# Designing a minibinder against the toxin MqsR

The target was an MqsR family toxin from a type II toxin-antitoxin system of Pseudomonadota. Its site consisted mainly of strands and loops, where acidic side chains lay among nonpolar ones. An 83-residue minibinder faced this surface with two helices.

Target sequence: MGFKEIKHEAIACLIKGAYDHEARTNIDTKNLFSVGEIDEEYVISLIQKTSGDQYSYSPHHQDRTINVHLCRPFKDGCYWYVKFYFIEPDIIFISVHQ

Starting binder sequence: NREQEEILEEFVDLAALFRDLKRRYRGDPRYARVLYRFSRRVLAVLFEFRRARRRGDVREMRRVLREFERIIEEFLRELARAQ

The predicted pose of the binder on its target:
């Protein structure tokens, strides 16, 4: 599955509300989406703006058959760090921050 | 196969129910600990189900589905208790 397809799938999940966030023991200052500082539309725009040279992936440490996707788009004067993976039926966000 | 598809549909419905409930109580400190604990348990179930499904293990898929059902029932009880 190429980056174009990853983008489309992530955006589709966001549009239909099939998304969640990794839970943490401390306040999640690394995920502005989970705490409501930014909304679904903004995250969609972050993913849309990510070019191929701003994208990478790596195996999930708990299950190496899952890829963790990293998008580093430039938007609103800064670079963003958007990190997620797919696990049926959801997209799961690990990080969404500047 | 049809049995696997039916189990998957039920699994997806439970996942959606859990997300909807979490969103309803998000940001309310009375429920923060319950939401945290159950989010971790549910994520573990999603990984278990993925592994069972990749192996084509219908019996294990059904076991994980029943586990998810029990987790949701516990979650609803804990939400009611916290009100």
């Amino acid at each position: 599955m190429g980056f174009k397809e990853i983008k489309h799938e992530a955006i589709a999940c966001l549009i239909k509300g099939a998304y969640d966030h990794e839970a943490r023991t401390n306040i999640d200052t690394k995920n502005l989406f989970s705490v409501g500082e930014i909304d679904e539309e903004y995250v969609i725009s972050l993913i849309q703006k990510t070019s191929g040279d701003q994208y990478s992936y790596s195996p999930h440490h708990q299950d190496r058959t899952i890829n963790v996707h990293l998008c580093r788009p430039f938007k609103d004067g800064c670079y963003w760090y958007v990190k997620f993976y797919f696990i049926e039926p959801d997209i799961i966000f690990i990080s969404v921050h500047q | 196969n049809r049995e696997q598809e039916e189990i998957l549909e039920e699994f997806v419905d439970l996942a959606a129910l859990f997300r909807d409930l979490k969103r309803r109580y998000r940001g309310d400190p009375r429920y923060a600990r319950v939401l945290y604990r159950f989010s971790r348990r549910v994520l573990a179930v999603l990984f278990e189900f993925r592994r069972a499904r990749r192996r084509g293990d219908v019996r294990e898929m059904r076991r994980v589905l029943r586990e998810f059902e029990r987790i949701i029932e516990e979650f609803l009880r804990e939400l009611a208790r916290a009100q």

All structures and binding effects here were computed, and only experiments could confirm them. Each design was made from the current lead, initially the starting binder, and its edits were kept only if predicted binding improved.

## Contacts along the binder's helices and connecting loop

The first design changed arginine 54 to leucine in binder helix 2, where the arginine rested against target Thr65. Computed binding was essentially unaltered. Leucine only grazed Thr65, suggesting that this contact contributed little.

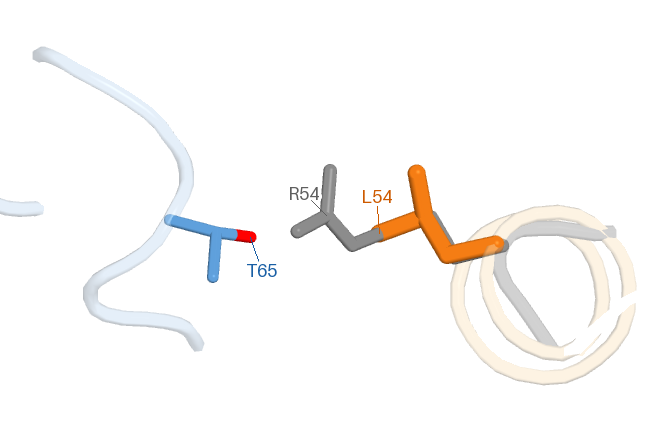
Arginine 54 to leucine beside target Thr65, with the old side chain in gray, the new one in orange and target residues in blue. Each close-up shows one of several predicted models, with close polar atoms joined by dashes; the text goes by what most predictions agree on, which may be fewer bonds.

The next design combined arginine 19 to alanine with arginine 26 to tryptophan. In helix 1, Arg19 formed a salt bridge with target Asp90, touched Ala18 and hydrogen-bonded to the Gly17 backbone, while loop residue Arg26 bonded to the backbone of target Ser34. This variant's predicted binding was on par with that of the current lead. Ala19 lost the salt bridge, Trp26 lay against Ser34, and binder Ser39 gained a hydrogen bond to target Asp20. Gains may have offset losses, but neither edit was tested alone.

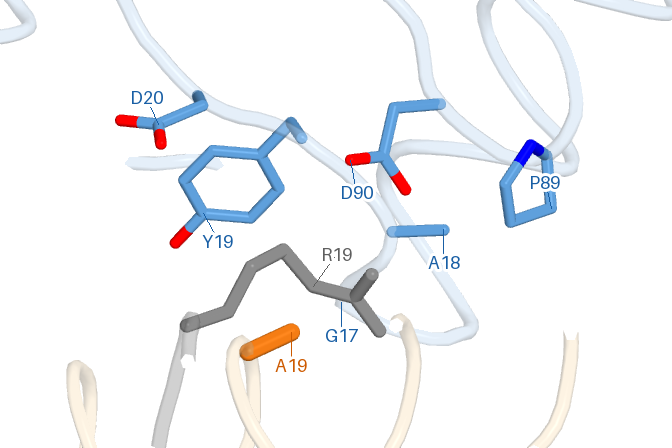
Arginine 19 to alanine near target Gly17, Ala18 and Asp90.

Tyrosine 36 to glutamine replaced a helix 2 ring that lay across target Ala23, Arg24 and Thr25. Compared with the current lead, the variant ranked lower for predicted binding. Glutamine barely reached Ala23, probably because a flexible polar side chain could not cover this loop as a broad ring did.

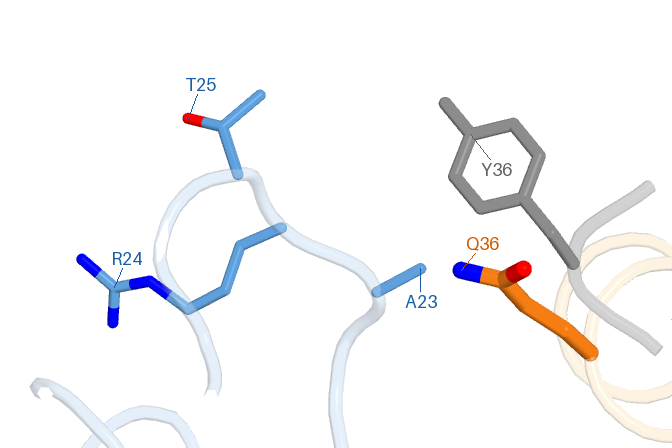
Tyrosine 36 to glutamine beside target Ala23, Arg24 and Thr25.

Phenylalanine 47 to glutamine altered a helix 2 residue nestled among target His60, Asp63, Ile66, Tyr85 and Ile87. Introducing it greatly decreased predicted affinity. The binder could no longer be placed reliably, so its new contacts were unknown. Burial of the ring among aromatic and aliphatic side chains had probably anchored the interface.

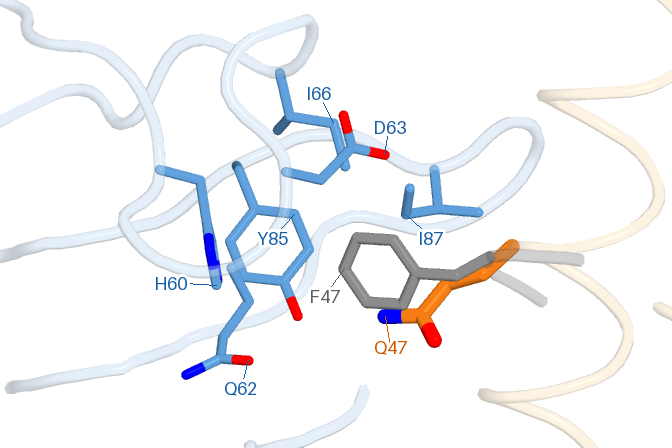
Phenylalanine 47 to glutamine among target His60, Asp63, Ile66, Tyr85 and Ile87.

Arginine 23 to glutamine changed a helix 1 residue that hydrogen-bonded to the backbone of target Gly17 and Tyr19 and also leaned on Tyr19. Of the two designs, the current lead was the better predicted binder. Gln23 made no lasting target contact. Although glutamine can donate hydrogen bonds, it was probably too short to do so here.

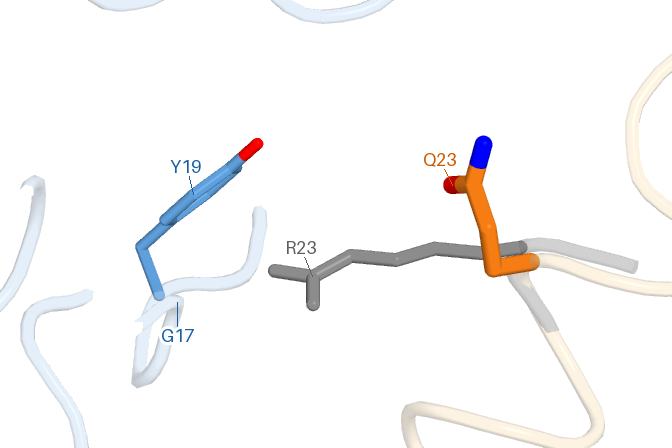
Arginine 23 to glutamine near target Gly17 and Tyr19.

## Around target Pro89, Thr65 and Ala23

Alanine 15 to phenylalanine enlarged a helix 1 residue that sat against target Pro89. The calculation gave weaker binding. The ring lay against target Asp20 and Asp90 instead, and binder Arg19 lost contact with target Ala18. A bulky nonpolar group likely suited these carboxylates poorly, since they favor water or polar partners.

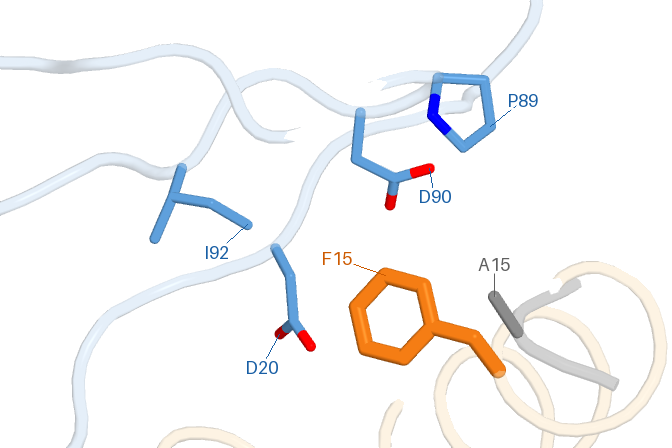
Alanine 15 to phenylalanine near target Asp20, Pro89 and Asp90.

Valine 12 to tyrosine came together with arginine 50 to histidine. Val12, in helix 1, touched target Pro89; Arg50, in helix 2, formed a salt bridge with target Asp63, hydrogen-bonded to Thr65 and touched Ile66. The variant's modelled binding roughly matched that of the current lead. Tyr12 added a hydrogen bond to target Glu88, while His50 lost the salt bridge but still bonded to Thr65 and met Ile66 and Ile87. The effects may have cancelled.

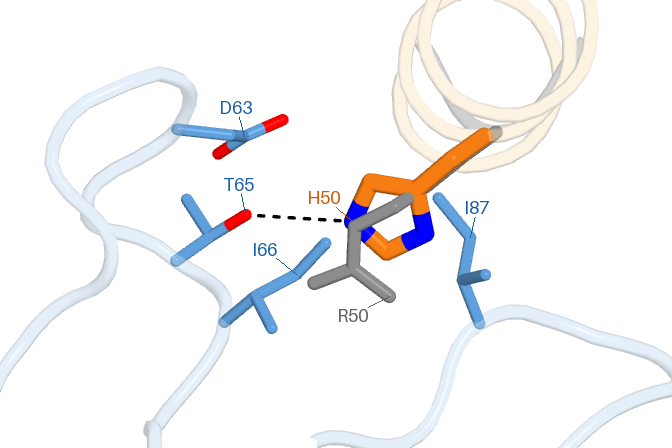
Arginine 50 to histidine among target Asp63, Thr65, Ile66 and Ile87.

Arginine 40 to lysine kept the charge of a helix 2 residue that only brushed target Ala23. Set against the current lead, the variant ranked higher for predicted binding, and it took over as lead. Lysine brushed Ala23 just as lightly, so the contacts did not explain the gain.

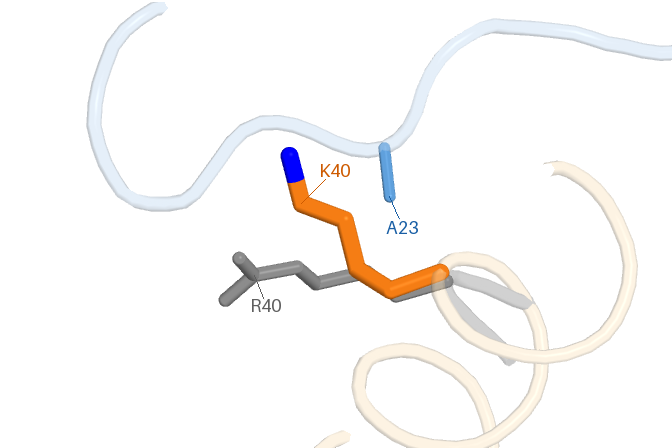
Arginine 40 to lysine beside target Ala23.

Arginine 54 to leucine was then tried with Lys40 in place, again replacing the arginine against target Thr65. The edit left predicted affinity about the same. Leucine once more made only glancing contact, supporting the view that little depended on this arginine.

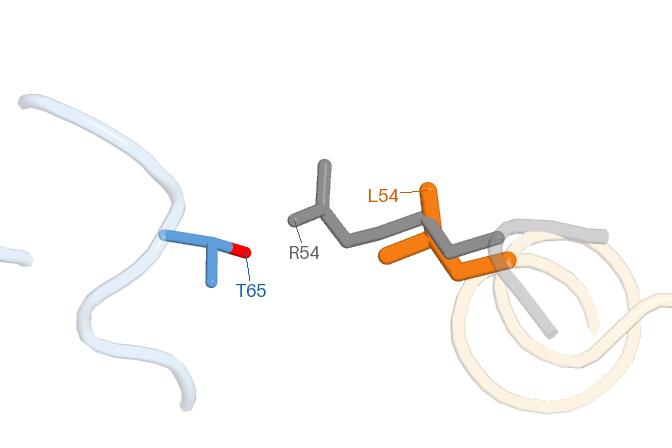
Arginine 54 to leucine next to target Thr65.

## Helix 1 and the surface around target Asp20 and Asp90

Lysine 22 to tyrosine replaced the binder's salt-bridge partner for target Asp20. Between this variant and the current lead, the prediction favored the lead by far. Tyrosine only skimmed target His21, Ile27 and Ser34. The neutral ring apparently offered nothing to make up for the lost charge pair.

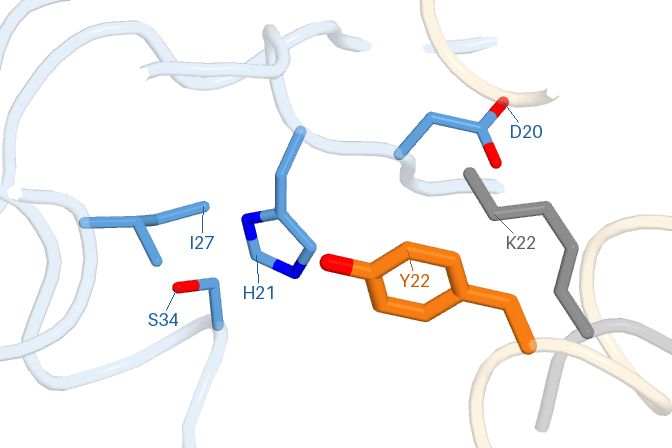
Lysine 22 to tyrosine near target Asp20, His21, Ile27 and Ser34.

Arginine 19 to phenylalanine changed the residue that paired with target Asp90 and contacted Gly17 and Ala18. Computed binding was far weaker, and no dependable bound arrangement emerged. Because alanine had been tolerated here, albeit alongside Trp26, the rigid ring may have mattered as well as the lost charge.

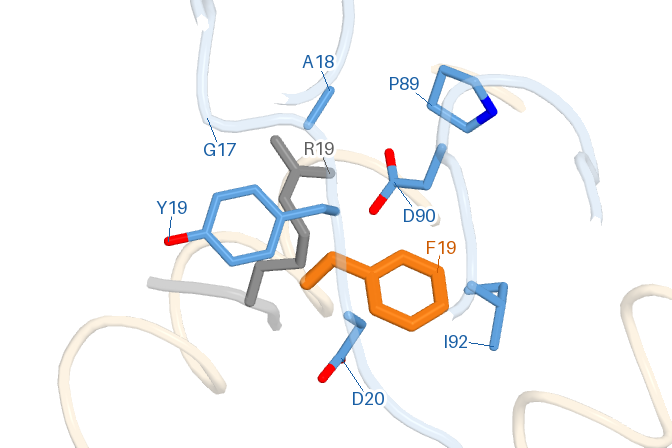
Arginine 19 to phenylalanine near target Gly17, Ala18, Asp20 and Asp90.

Alanine 15 to phenylalanine was repeated in the Lys40 background, where the alanine still touched target Pro89. This variant's predicted binding was far weaker than that of the current lead. The ring again met target Asp20 and Asp90, and binder Arg19 lost packing against target Ala18 and Asp90, consistent with crowding.

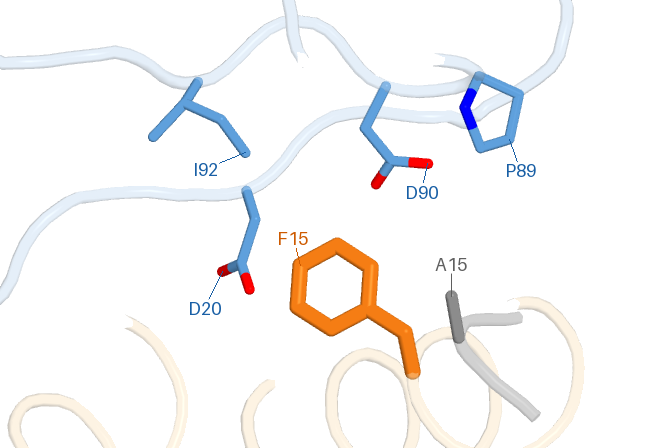
Alanine 15 to phenylalanine among target Asp20, Pro89, Asp90 and Ile92.

Another design paired arginine 23 to methionine with arginine 54 to tyrosine. Arg23 bonded to the target backbone at Gly17 and Tyr19, and Arg54 rested on target Thr65. Against the current lead, the variant ranked far lower for predicted binding. Met23 scarcely reached Tyr19, and Tyr54 found no stable partner. The earlier single edits pointed to the lost backbone bonds as the likelier cause, although this design could not separate the two changes.

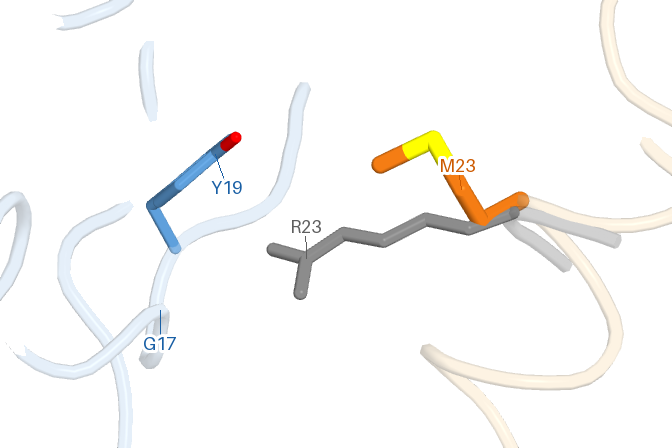
Arginine 23 to methionine near target Gly17 and Tyr19.

## Helix 1 along the target's Pro89 and Gly17 loops

Alanine 16 to isoleucine enlarged a binder residue that had no persistent target contact. Introducing it increased predicted affinity, and this design became the current lead. Ile16 lightly touched target Pro89, and binder Phe47 gained contact with target Gln62. Extra nonpolar surface near the proline may have helped, perhaps with a small shift in how the binder sat.

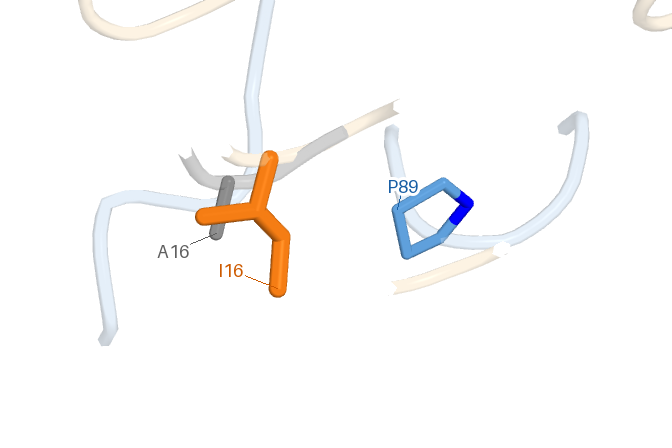
Alanine 16 to isoleucine beside target Pro89.

Alanine 15 to valine changed the neighboring binder residue, which lay against target Pro89. Neither the variant nor the current lead was clearly the better predicted binder, so alanine stayed. Valine preserved the proline contact, suggesting room for a small branched side chain where phenylalanine had fitted poorly.

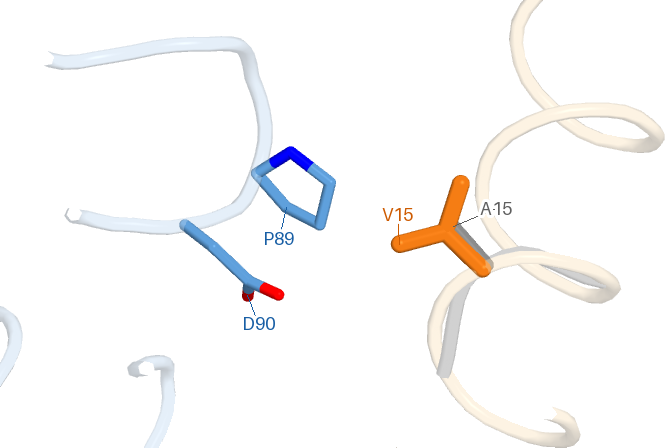
Alanine 15 to valine near target Pro89 and Asp90.

Arginine 23 to leucine returned to the residue bonded to the backbone of target Gly17 and Tyr19. The calculation gave much weaker binding. Leucine only grazed Gly17, while binder Leu43 and Phe47 lost contact with target Glu22 and Gln62, respectively. Like glutamine and methionine, it presumably lacked arginine's combination of reach and hydrogen-bond donors.

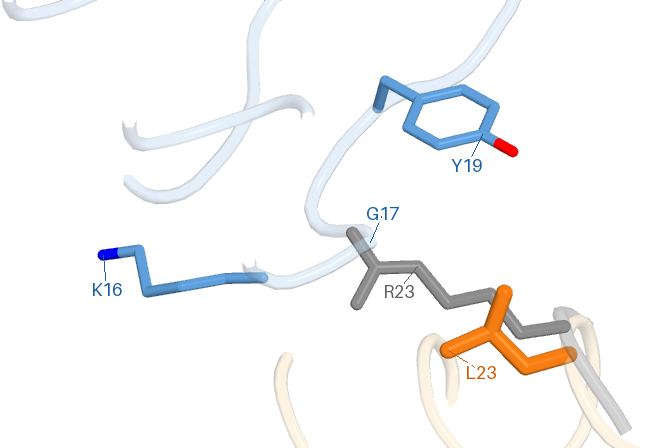
Arginine 23 to leucine near target Lys16, Gly17 and Tyr19, with the old binder superimposed on the new pose.

Arginine 19 to tyrosine replaced a side chain that now touched target Ala18 and Asp20 while pairing with Asp90. This variant's modelled binding fell far below that of the current lead. Tyrosine touched both aspartates and hydrogen-bonded to Asp90, but binder Val12 lost target Pro89 and binder Arg23 lost target Tyr19. As with phenylalanine, a ring seemed hard to accommodate, and here it appeared to unsettle neighboring contacts.

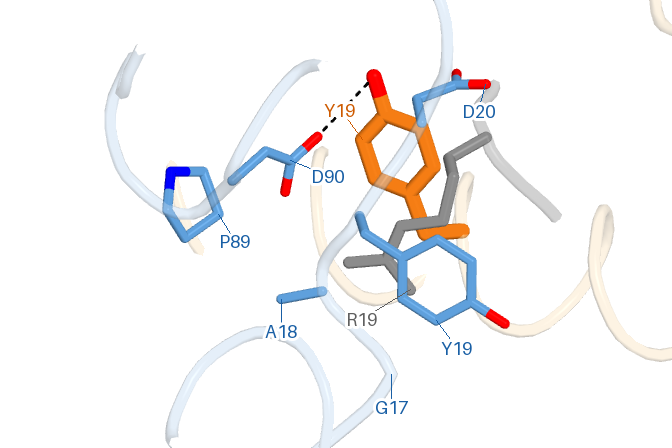
Arginine 19 to tyrosine near target Ala18, Tyr19, Asp20 and Asp90.

Leucine 8 to arginine was combined with phenylalanine 18 to histidine, both in helix 1. Leu8 only brushed target Glu88, and Phe18 had no consistent target contact. Compared with the current lead, the variant ranked higher for predicted binding, and both edits were kept. Arg8 formed a salt bridge with Glu88, binder Val12 also came against that glutamate, and His18 lightly touched target Asp20. The new charge pair was a plausible explanation, but neither edit was isolated.

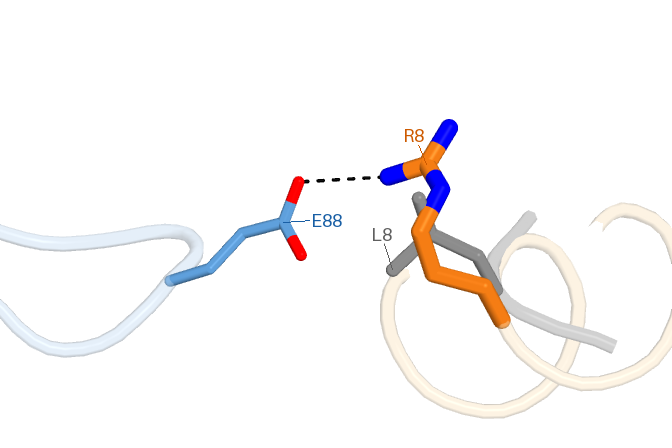
Leucine 8 to arginine beside target Glu88.

## The interface as a whole

The best design carried four edits: arginine 40 to lysine, alanine 16 to isoleucine, leucine 8 to arginine and phenylalanine 18 to histidine. Its predicted binding was far better than that of the starting binder, and its interface was modelled with confidence.

Final binder sequence: NREQEEIREEFVDLAILHRDLKRRYRGDPRYARVLYRFSKRVLAVLFEFRRARRRGDVREMRRVLREFERIIEEFLRELARAQ

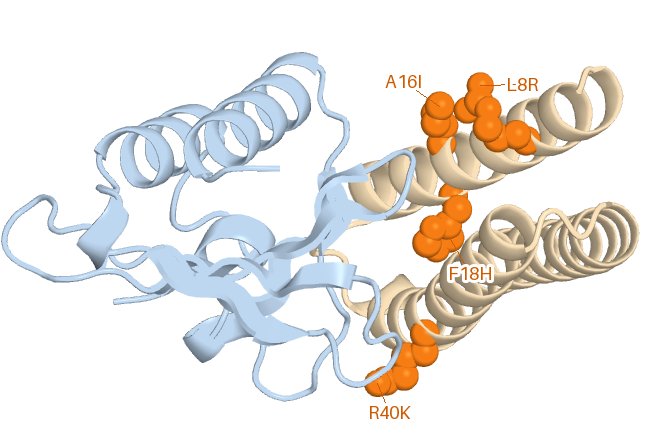
The whole final complex, with the target in pale blue, the binder in pale orange and side chains that differ from the start as orange spheres.

On binder helix 2, the predictions favored aromatic side chains: Phe47 against the target patch around Ile66, Tyr85 and Ile87, and Tyr36 across the target loop from Ala23 to Thr25. Lysine was preferred to arginine at position 40 for no evident structural reason. Position 54 tolerated leucine, and position 50 tolerated histidine alongside Tyr12.

On helix 1, they favored long, positively charged side chains: Lys22 for target Asp20, Arg19 for target Asp90, and Arg23 for the target backbone at Gly17 and Tyr19. Arg8, facing target Glu88, was favored in combination with His18. Target Pro89 was best matched by a small residue at binder position 15 and isoleucine at 16. The changes to avoid, by these predictions, were aromatic rings at binder positions 15, 19 and 22, replacement of Arg23, and exchange of the rings at 36 and 47 for a flexible polar side chain such as glutamine.